# Fitting a nanobody to an exosome protein

How can a binder cover oily side chains when lysines and asparagines lie right beside them? Burying hydrocarbon is generally favorable, but stripping water from a charge or an amide is costly unless a new partner takes its place. This is the problem posed by a largely helical site on an exosome protein from the TACK group of archaea.

The target sequence is: MIKGSFQINVEMSFFVHATEDKQKLFDKIKLIFNLSSETFKENVFEGHYGNPIIKYTIYLKGSLAKHVLKLIFKNLDPVDKNLLLESIEKRIDEHKNLYLRVEKSGLFKNFFKLDGSNVIHFKLSPKNKNVKNVKDFYKNFIMELEQE

The starting binder, a nanobody of 126 residues, is: QVQLVESGGGLVQAGDSLRLSCAASGRTSGFLTAGWFRQALGKEREFVAVINVIDGNLYYTDSVKGRFTISRDNAKNTVYLQMNSLKPEDTAVYYCARSLQFVRRILRGNLNFDYWGQGTQVTVSS

Here is the predicted structure of the unmutated complex.
């Protein structure tokens, strides 16, 4: 086991749509990701037609960030894992952040599905911004964390 | 780290019952699957029973269905295996385990649990 600080910070966020049961969604997320002791930040925005759009965000560091990422990478089926690795460069921004999306509906069926129309967003940021080949960094990180 | 300690093994007669316990210390939450495996002398380790920690769904290998029951006590961080109507072929070292994978991923074949106990011997004489 690696001692010391985990090298990736995670911003986890999602929108709550009017048709969704907010409490049921939070309960499922907190149980799966082991976040029952954590508080999400709520931000309310005005939508195109004046309707409220609610976004929940939590910032994860250290062992919590590592745990959340291990769960994702250990539970992707081979098709989604290959898709992630093959498309990884398109998921990285100019600030070396990696963006992942996990479909909400899959969580209620006890699996992780990448992408889709109604997702939880994960923004991964390296603590050390001096990463040279960021594509290889994230590929190696994903493969190593899955095998841990 | 997480330490898993099995207890409850021993020598019994065919038809008897035993209850195995698996206590966890250290980080005791965040796992998606808990389970029991066994390894008889000279054989490959095999799955016995697993439980989905989130929804409580239970899965058993065919040879133990109706005789063994897996259960959990989240407050005590403990998982149990109640073994009834024991047979000589149940003789094995029994291991408890915890996984960050959903049961679906486990049963599809890689059986890659993250933490294992050291095992407890169960011997069933005829």
């Amino acid at each position: 086991m690696i001692k010391g600080s985990f090298q990736i910070n995670v911003e986890m966020s999602f929108f709550v749509h009017a048709t969704e049961d907010k409490q049921k969604l939070f309960d499922k997320i907190k149980l799966i990701f082991n976040l029952s002791s954590e508080t999400f930040k709520e931000n309310v925005f005005e939508g195109h037609y004046g309707n409220p759009i609610i976004k929940y965000t939590i910032y994860l560091k250290g062992s919590l960030a590592k745990h959340v990422l291990k769960l994702i990478f250990k539970n992707l089926d081979p098709v989604d894992k290959n898709l992630l690795l093959e498309s990884i460069e398109k998921r990285i921004d100019e600030h070396k952040n990696l963006y992942l999306r996990v479909e909400k509906s899959g969580l209620f069926k006890n699996f992780f599905k990448l992408d889709g129309s109604n997702v939880i967003h994960f923004k991964l940021s390296p603590k050390n911004k001096n990463v040279k080949n960021v594509k290889d960094f994230y590929k190696n990180f994903i493969m190593e964390l899955e095998q841990e | 780290q997480v330490q898993l300690v099995e207890s409850g093994g021993g020598l019994v007669q065919a038809g008897d019952s035993l209850r195995l316990s698996c206590a966890a210390s250290g980080r005791t939450s965040g796992f998606l699957t808990a389970g029991w495996f066994r390894q008889a002398l000279g054989k490959e380790r095999e799955f016995v029973a697993v439980i989905n920690v989130i929804d409580g769904n239970l899965y058993y290998t065919d040879s133990v269905k109706g005789r063994f029951t897996i259960s959990r006590d989240n407050a005590k961080n403990t998982v149990y295996l109640q073994m009834n109507s024991l047979k000589p072929e149940d003789t094995a070292v029994y291991y408890c385990a915890r996984s960050l994978q959903f049961v679906r991923r486990i049963l599809r074949g890689n059986l890659n649990f993250d933490y294992w106990g050291q095992g407890t011997q169960v011997t069933v004489s005829s």

All structures here are computed, and every verdict on binding is a prediction from scoring a modelled interface, not a measurement. Residues are numbered sequentially along each chain, not by an antibody scheme. A script chooses the mutations, and each mutant is made from and compared with the incumbent, the best design so far.

## Gly30→Ser + Gln101→Leu

Gly30, in the binder's CDR1 loop, grazes target Asn34, His67 and Leu71. Gln101, in CDR3, lies against target Lys74 and Asn75 and hydrogen-bonds to the Lys74 backbone. What happens when they become serine and leucine?

The mutant ranks far lower, and the model cannot place it reliably on the target. Crowding at position 30 or the loss of the glutamine's hydrogen bond could contribute, but this pair cannot separate the two.

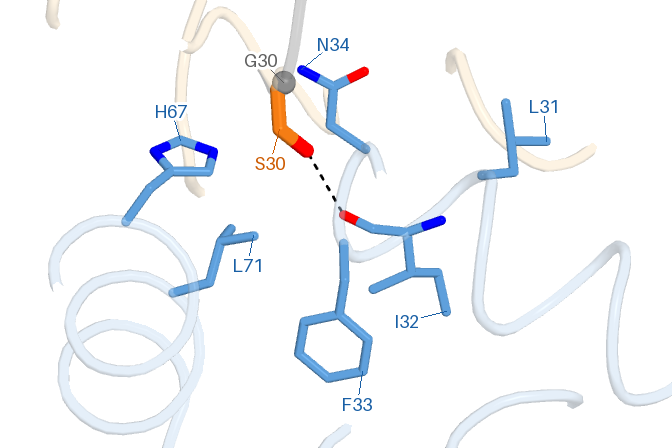
Gly30→Ser near target Asn34, His67 and Leu71, with the old side chain gray, the new one orange and target residues blue. In every panel, a dashed line is a polar contact in that particular model; only those that persist from model to model count as bonds in the text.

## Leu32→Phe + Phe102→Tyr

Binder Leu32, in CDR1, rests on target Ile32 and Leu71, while Phe102, in CDR3, meets target Ile32, Asn75, Asn110, Phe111 and Phe112. How does the site respond to a ring at the first position and a hydroxyl at the second?

The pair is predicted to be severely damaging, leaving no trustworthy bound arrangement. Both mutations add bulk near target Ile32, so crowding is plausible, though either could be responsible.

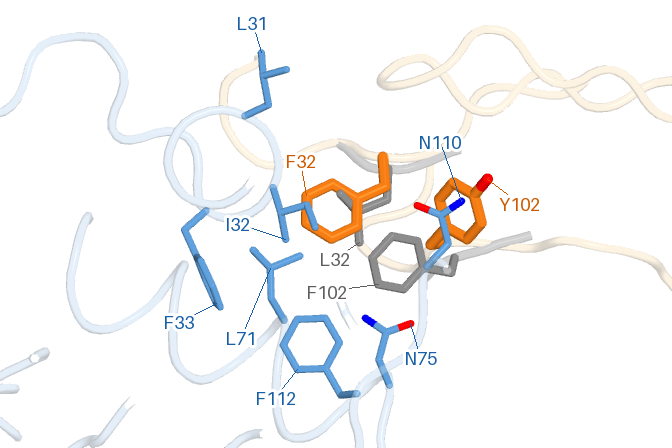
Leu32→Phe + Phe102→Tyr, overlaid on the incumbent's pose, with target Ile32, Leu71, Asn75, Asn110 and Phe112.

## Leu111→Arg

Binder Leu111, in CDR3, has no lasting contact with the target. What does a long, positively charged arginine do here?

It makes the design far inferior by the score, and its placement becomes uncertain. The contacts do not explain this; an effect on the loop's own shape is one possibility.

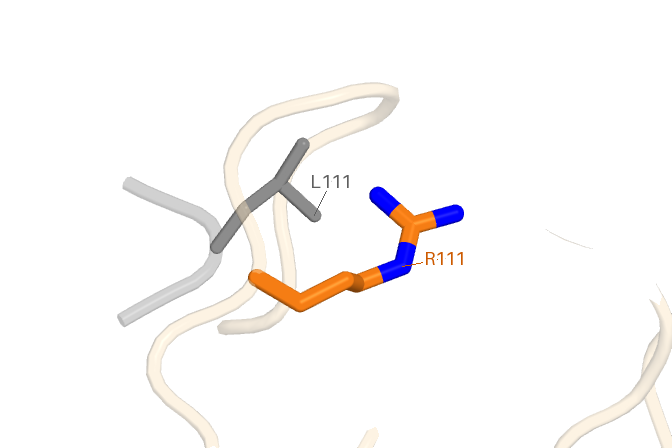
Leu111→Arg, with no target residue near enough to draw.

## Leu100→Asp

In CDR3, Leu100 sits against target Lys70, Leu71 and Lys74, and its backbone hydrogen-bonds to target Asn75. How does aspartate fare beside the two lysines?

The modelled interface deteriorates sharply, and no dependable pose emerges. Lysine carries its charge at the end of a hydrocarbon stem. Leucine probably covers those stems and target Leu71, an oily setting that would suit a short carboxylate poorly.

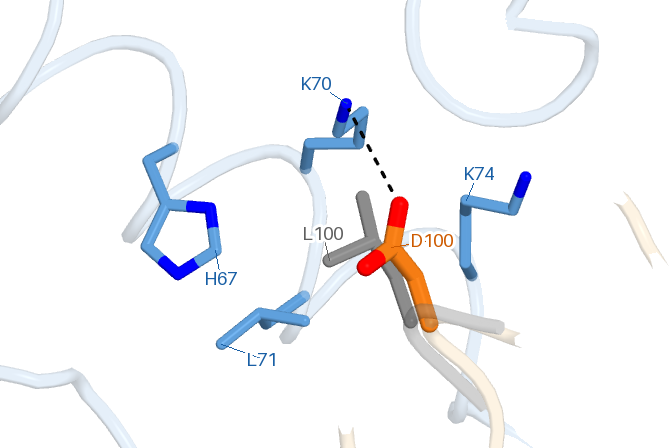
Leu100→Asp among target His67, Lys70, Leu71 and Lys74.

## Val53→Leu

Val53, in the binder's CDR2, makes no regular contact with the target. What follows from enlarging it to leucine?

This mutant ranks higher and becomes the incumbent. Leu53 has no steady contact either, but binder Arg27 gains a hydrogen bond to target His67, while binder Phe102 loses its packing against target Asn75. The benefit may be indirect, arising from how the loops settle.

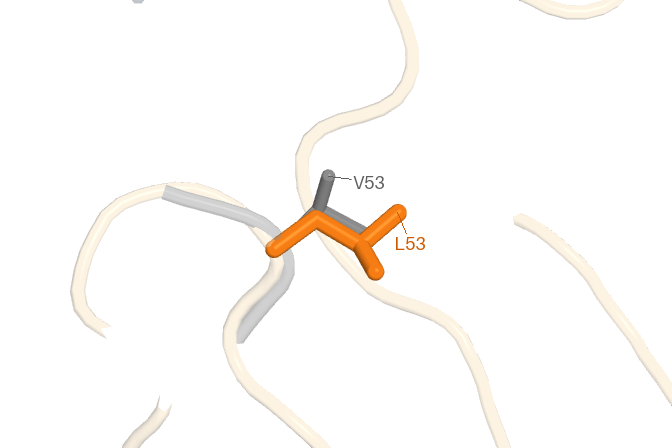
Val53→Leu, with no target residue within drawing range.

## Gly30→Asp

In the new incumbent, the backbone of binder Gly30 hydrogen-bonds to target His67. What comes of adding an acidic side chain?

Binding is predicted to be much weaker, with no convincing docked structure. Glycine takes little room and allows backbone angles that other residues resist, and either property may matter here.

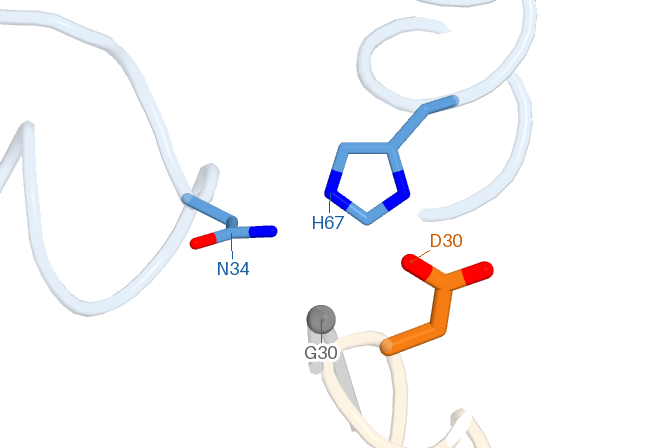
Gly30→Asp beside target Asn34 and His67.

## Asp114→Tyr

Asp114, in CDR3, forms a salt bridge with target Lys74. How does a neutral, aromatic tyrosine compare?

It ranks far lower, and the model no longer settles on a binding mode. The likely cost is the lost charge pair, perhaps compounded by the ring's bulk.

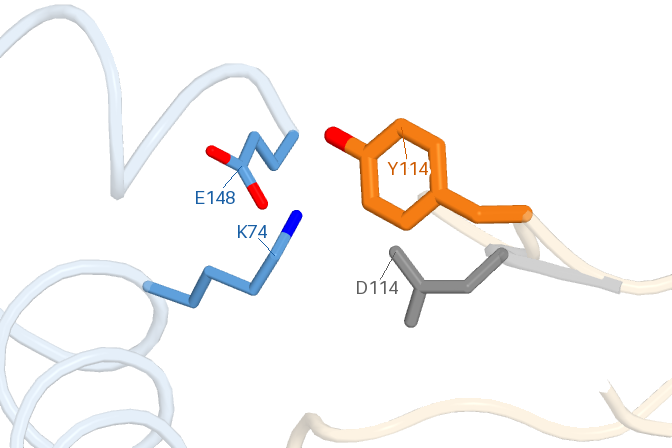
Asp114→Tyr, overlaid on the incumbent's pose, with target Lys74 and Glu148.

## Asn57→Gly + Gln101→Leu

Asn57, in CDR2, has no consistent target partner. Binder Gln101 still touches target Lys74 and Asn75 and hydrogen-bonds to the lysine's backbone. What if both amides go?

The pair is predicted to be tolerated, ranking about level, so the incumbent stays. Gly57 makes no steady contact, Leu101 keeps only the packing against Lys74, and binder Phe102 again lies against Asn75. The glutamine's hydrogen bond appears dispensable here, which casts suspicion on Gly30→Ser in the first mutant, although the backgrounds differ.

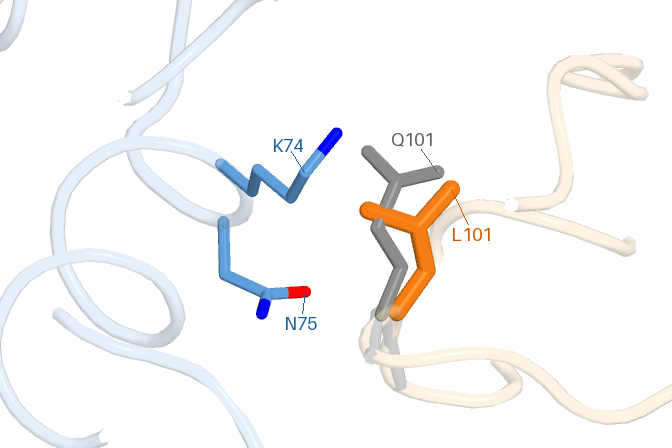
Gln101→Leu beside target Lys74 and Asn75.

## Gln101→Leu + Phe113→Pro

Binder Gln101, with those same contacts to target Lys74 and Asn75, again becomes leucine. Alongside it, proline replaces CDR3's Phe113, which has no stable target contact. Where does this combination rank?

The modelled interface improves, and both mutations are carried forward. Leu101 leans on Lys74 and binder Phe102 recovers its packing against Asn75, while Pro113 finds no target partner. The previous mutant shows the same contact changes, so they do not explain the gain. Proline may restrain CDR3 helpfully, but it is not tested alone.

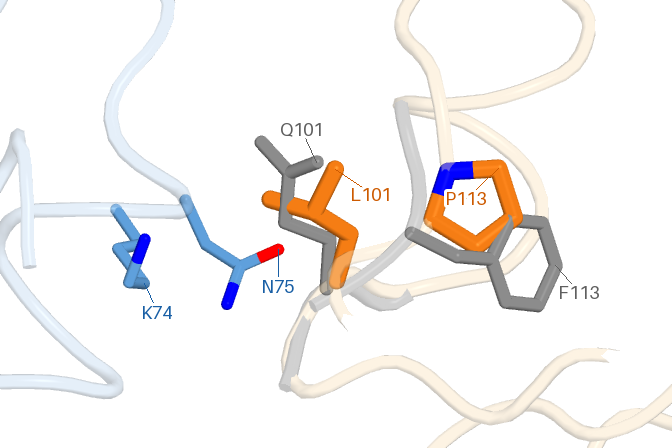
Gln101→Leu + Phe113→Pro with target Lys74 and Asn75.

## Leu111→Arg, alongside Leu53, Leu101 and Pro113

Binder Leu111 still lacks a lasting target contact, but the incumbent now differs from the start at three positions. What does arginine do in this setting?

The mutant is predicted to bind more tightly and takes over as incumbent. Arg111 forms a salt bridge with target Glu146 and a hydrogen bond to the backbone of target Lys74, which apparently outweigh its closeness to that lysine's positive charge. Since the same mutation ranks far lower in the starting design, the intervening changes probably let the loop present arginine to these partners.

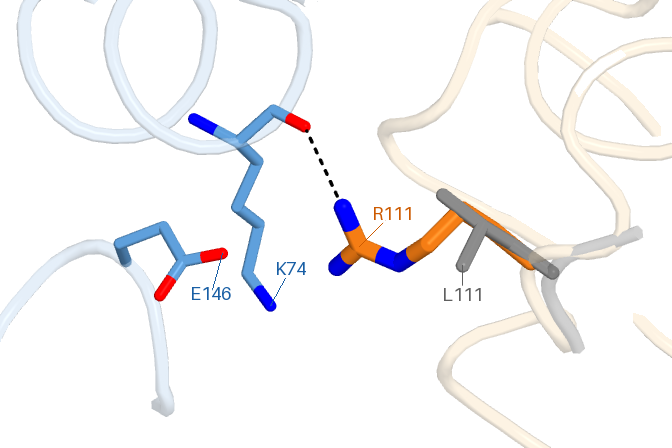
Leu111→Arg with target Lys74 and Glu146.

## Tyr115→Gln

Tyr115, at the end of CDR3, only brushes target Lys70. Does exchanging its ring for an amide matter?

The ranking is essentially unchanged, and tyrosine is retained. Gln115 has no persistent target contact, suggesting that this position contributes little to the interface.

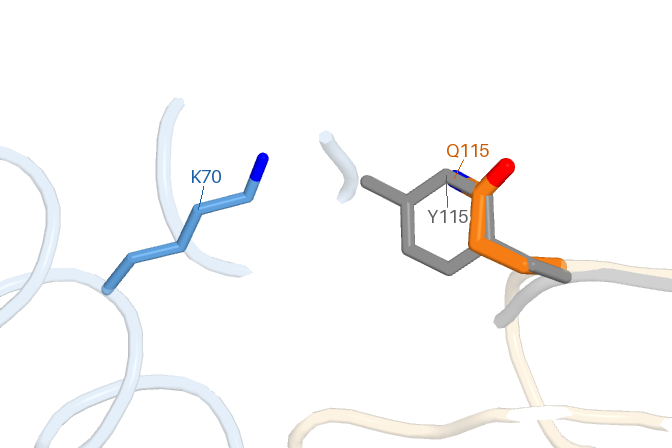
Tyr115→Gln near target Lys70.

## Ser29→Asp

Ser29, in CDR1, hydrogen-bonds to target Asn34. What is the effect of a carboxylate in place of its hydroxyl?

The mutation is predicted to be tolerated, with no clear advantage, and is not kept. Asp29 also hydrogen-bonds to Asn34 and adds some packing against it. Either small polar residue seems able to satisfy that amide.

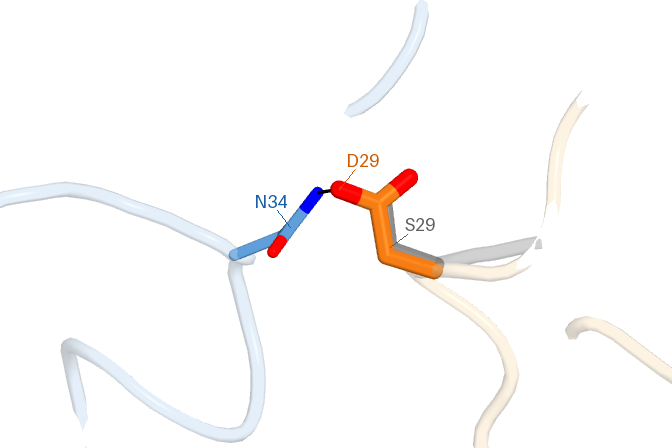
Ser29→Asp beside target Asn34.

## Gly30→Glu

Binder Gly30 now makes only glancing contact with target Asn34, His67 and Leu71. How does glutamate, with its longer reach, fare?

It is inferior by the score, even though Glu30 lies against Asn34 and His67 and binder Ile54 gains contact with target Lys28. As with aspartate, the loss of glycine's compactness or flexibility may be the cost, and the extra contacts evidently do not repay it.

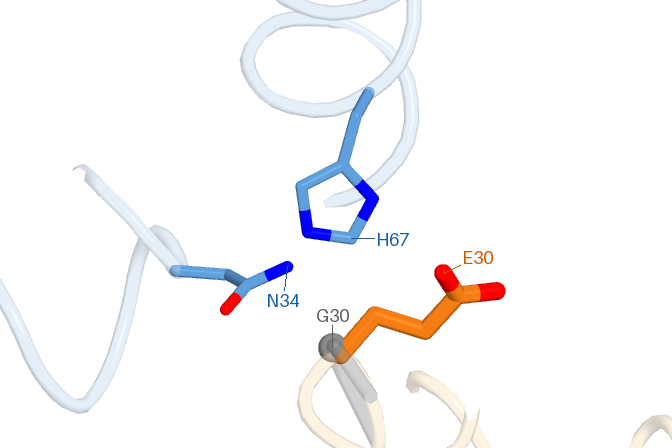
Gly30→Glu beside target Asn34 and His67.

## Asn52→Asp

Asn52, in CDR2, just reaches target Asn110. What happens when it keeps its shape but takes a negative charge?

The mutant ranks about the same, leaving the incumbent in place. Asp52 hydrogen-bonds to Asn110, and binder Ile54 adds packing against target Lys28 and Asn110. The cost of partly removing water from the carboxylate may cancel these gains.

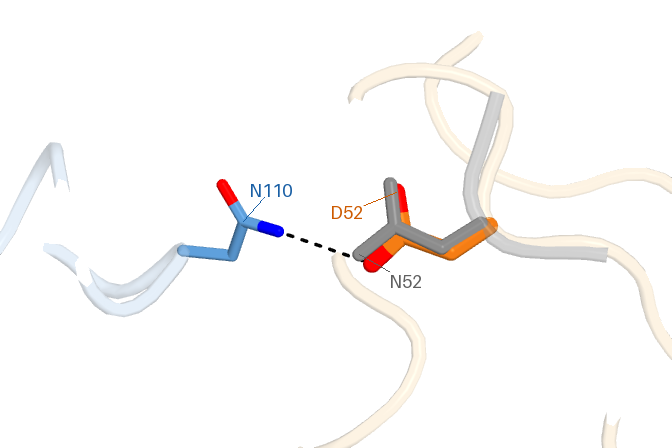
Asn52→Asp beside target Asn110.

## Phe102→Tyr + Arg104→Leu

Binder Phe102 nestles among target Ile32, Asn75, Asn110, Phe111 and Phe112, and its CDR3 neighbor Arg104 lies against target Phe111. What do tyrosine and leucine make of these positions?

The modelled interface deteriorates. Tyr102 keeps the backbone hydrogen bond to Asn75 and most of the packing but loses Ile32, while Leu104 has no steady hold on the target. The hydroxyl may suit an oily spot poorly, and leucine may lack arginine's reach, but their shares cannot be separated.

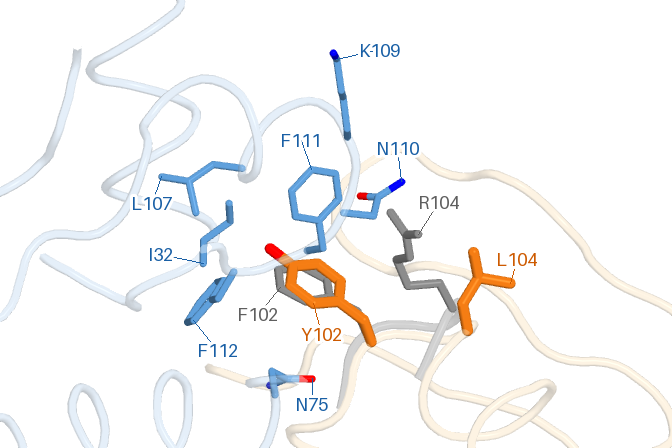
Phe102→Tyr + Arg104→Leu with target Ile32, Asn75, Asn110, Phe111 and Phe112.

## Leu32→Ser

Binder Leu32 covers target Ile32 and Leu71. What results from putting a small, polar serine there?

Predicted binding is far weaker, and the nanobody has no well-defined position. This single mutation suggests that leucine's hydrophobic cover matters. The earlier pair containing phenylalanine hints, less directly, that fit matters as well as oiliness.

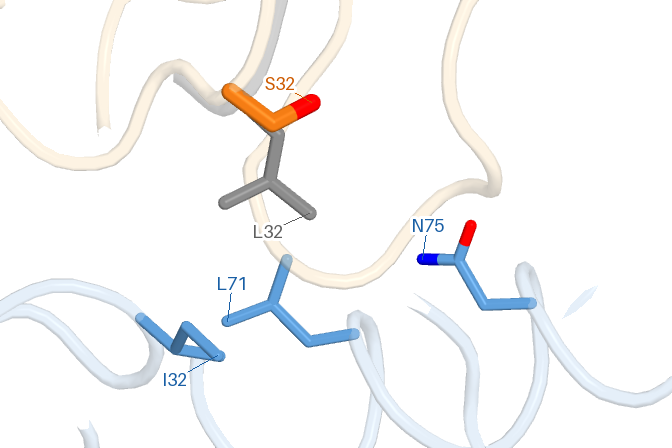
Leu32→Ser, overlaid on the incumbent's pose, with target Ile32, Leu71 and Asn75.

## Gly30→Leu + Phe102→Ile

Binder Gly30 skims target Asn34, His67 and Leu71, while binder Phe102 spans target Ile32, Asn75, Asn110, Phe111 and Phe112. How do two branched hydrocarbon side chains compare?

They rank far lower. Ile102 keeps its backbone hydrogen bond to Asn75 but loses Ile32 and Asn110, and Leu30 presses against Asn34 and His67. Elsewhere, binder Ile54 gains target Lys28, while binder Leu100 loses target Lys74. Both an underfilled site at 102 and crowding at 30 are plausible causes.

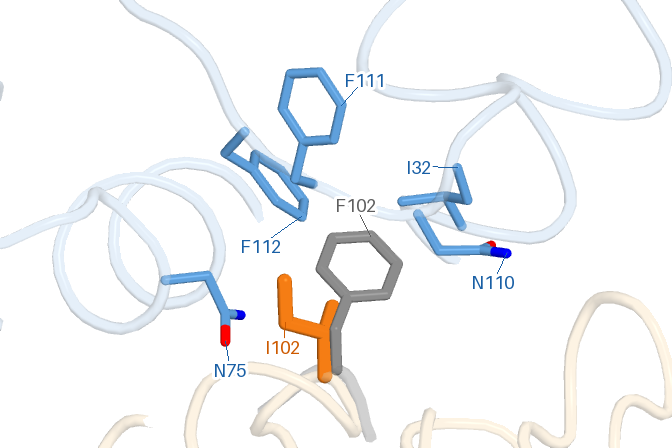
Phe102→Ile with target Ile32, Asn75, Asn110, Phe111 and Phe112.

## Ser29→Leu + Leu101→Trp

Binder Ser29 hydrogen-bonds to target Asn34, and binder Leu101 rests on target Lys74. What is the effect of larger hydrophobic residues at both?

The combination is predicted to be highly damaging. Leu29 loses the hydrogen bond and scarcely meets Asn34, while Trp101 stays against Lys74. Binder Arg105 trades packing against target Asn75 for a hydrogen bond to the Lys74 backbone, and binder Arg111 is no longer close to that lysine's charge. The lost polar contact, a CDR3 rearranged around tryptophan, or both may be responsible.

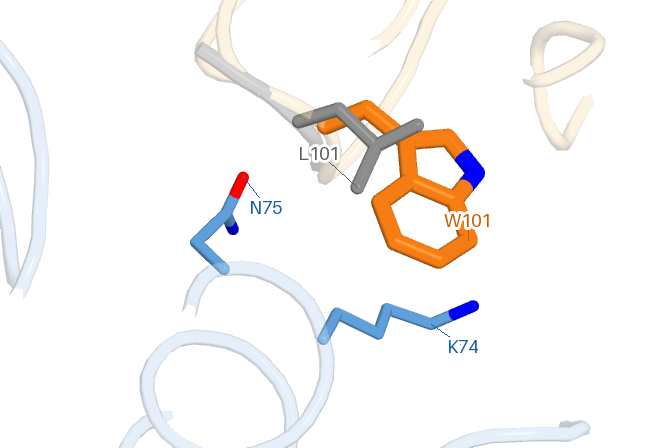
Leu101→Trp beside target Lys74 and Asn75.

## What the target wants

The best design overall carries Val53→Leu + Gln101→Leu + Leu111→Arg + Phe113→Pro. It ranks far higher than the start, and its interface is modelled with confidence.

Its sequence is: QVQLVESGGGLVQAGDSLRLSCAASGRTSGFLTAGWFRQALGKEREFVAVINLIDGNLYYTDSVKGRFTISRDNAKNTVYLQMNSLKPEDTAVYYCARSLLFVRRILRGNRNPDYWGQGTQVTVSS

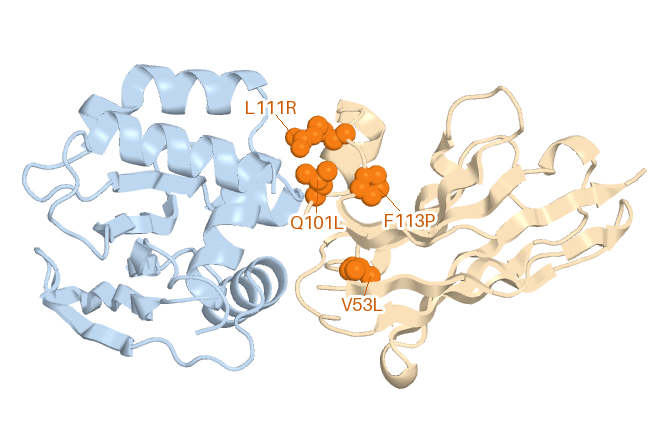
The final complex, with the target pale blue, the binder pale orange and side chains that differ from the start as orange spheres.

The predictions favor a closely fitted hydrophobic center. Binder Leu32 and Ile54 cover the patch formed by target Leu31, Ile32 and Leu71, and binder Phe102 reaches from target Ile32 to Phe111 and Phe112. Binder Leu100 and Leu101 lie along the helix bearing target Lys74, while the backbone at binder positions 100 and 102 hydrogen-bonds to target Asn75.

Around that center they favor matched polar partners: binder Asp114 for target Lys74, binder Asp55 for target Asn110, and serine or aspartate at binder position 29 for target Asn34. Binder Arg111 adds a salt bridge to target Glu146, but its predicted benefit appears only in the design already carrying Leu53, Leu101 and Pro113, so residues away from the contact surface deserve attention too.

The predictions disfavor replacing binder Gly30, putting small polar or charged residues in place of binder Leu32 or Leu100, and exchanging the acid at 114 for a ring. Less certainly, because the evidence comes from paired mutations, they also disfavor replacing binder Phe102 or adding hydrophobic bulk at binder positions 29 and 101 together.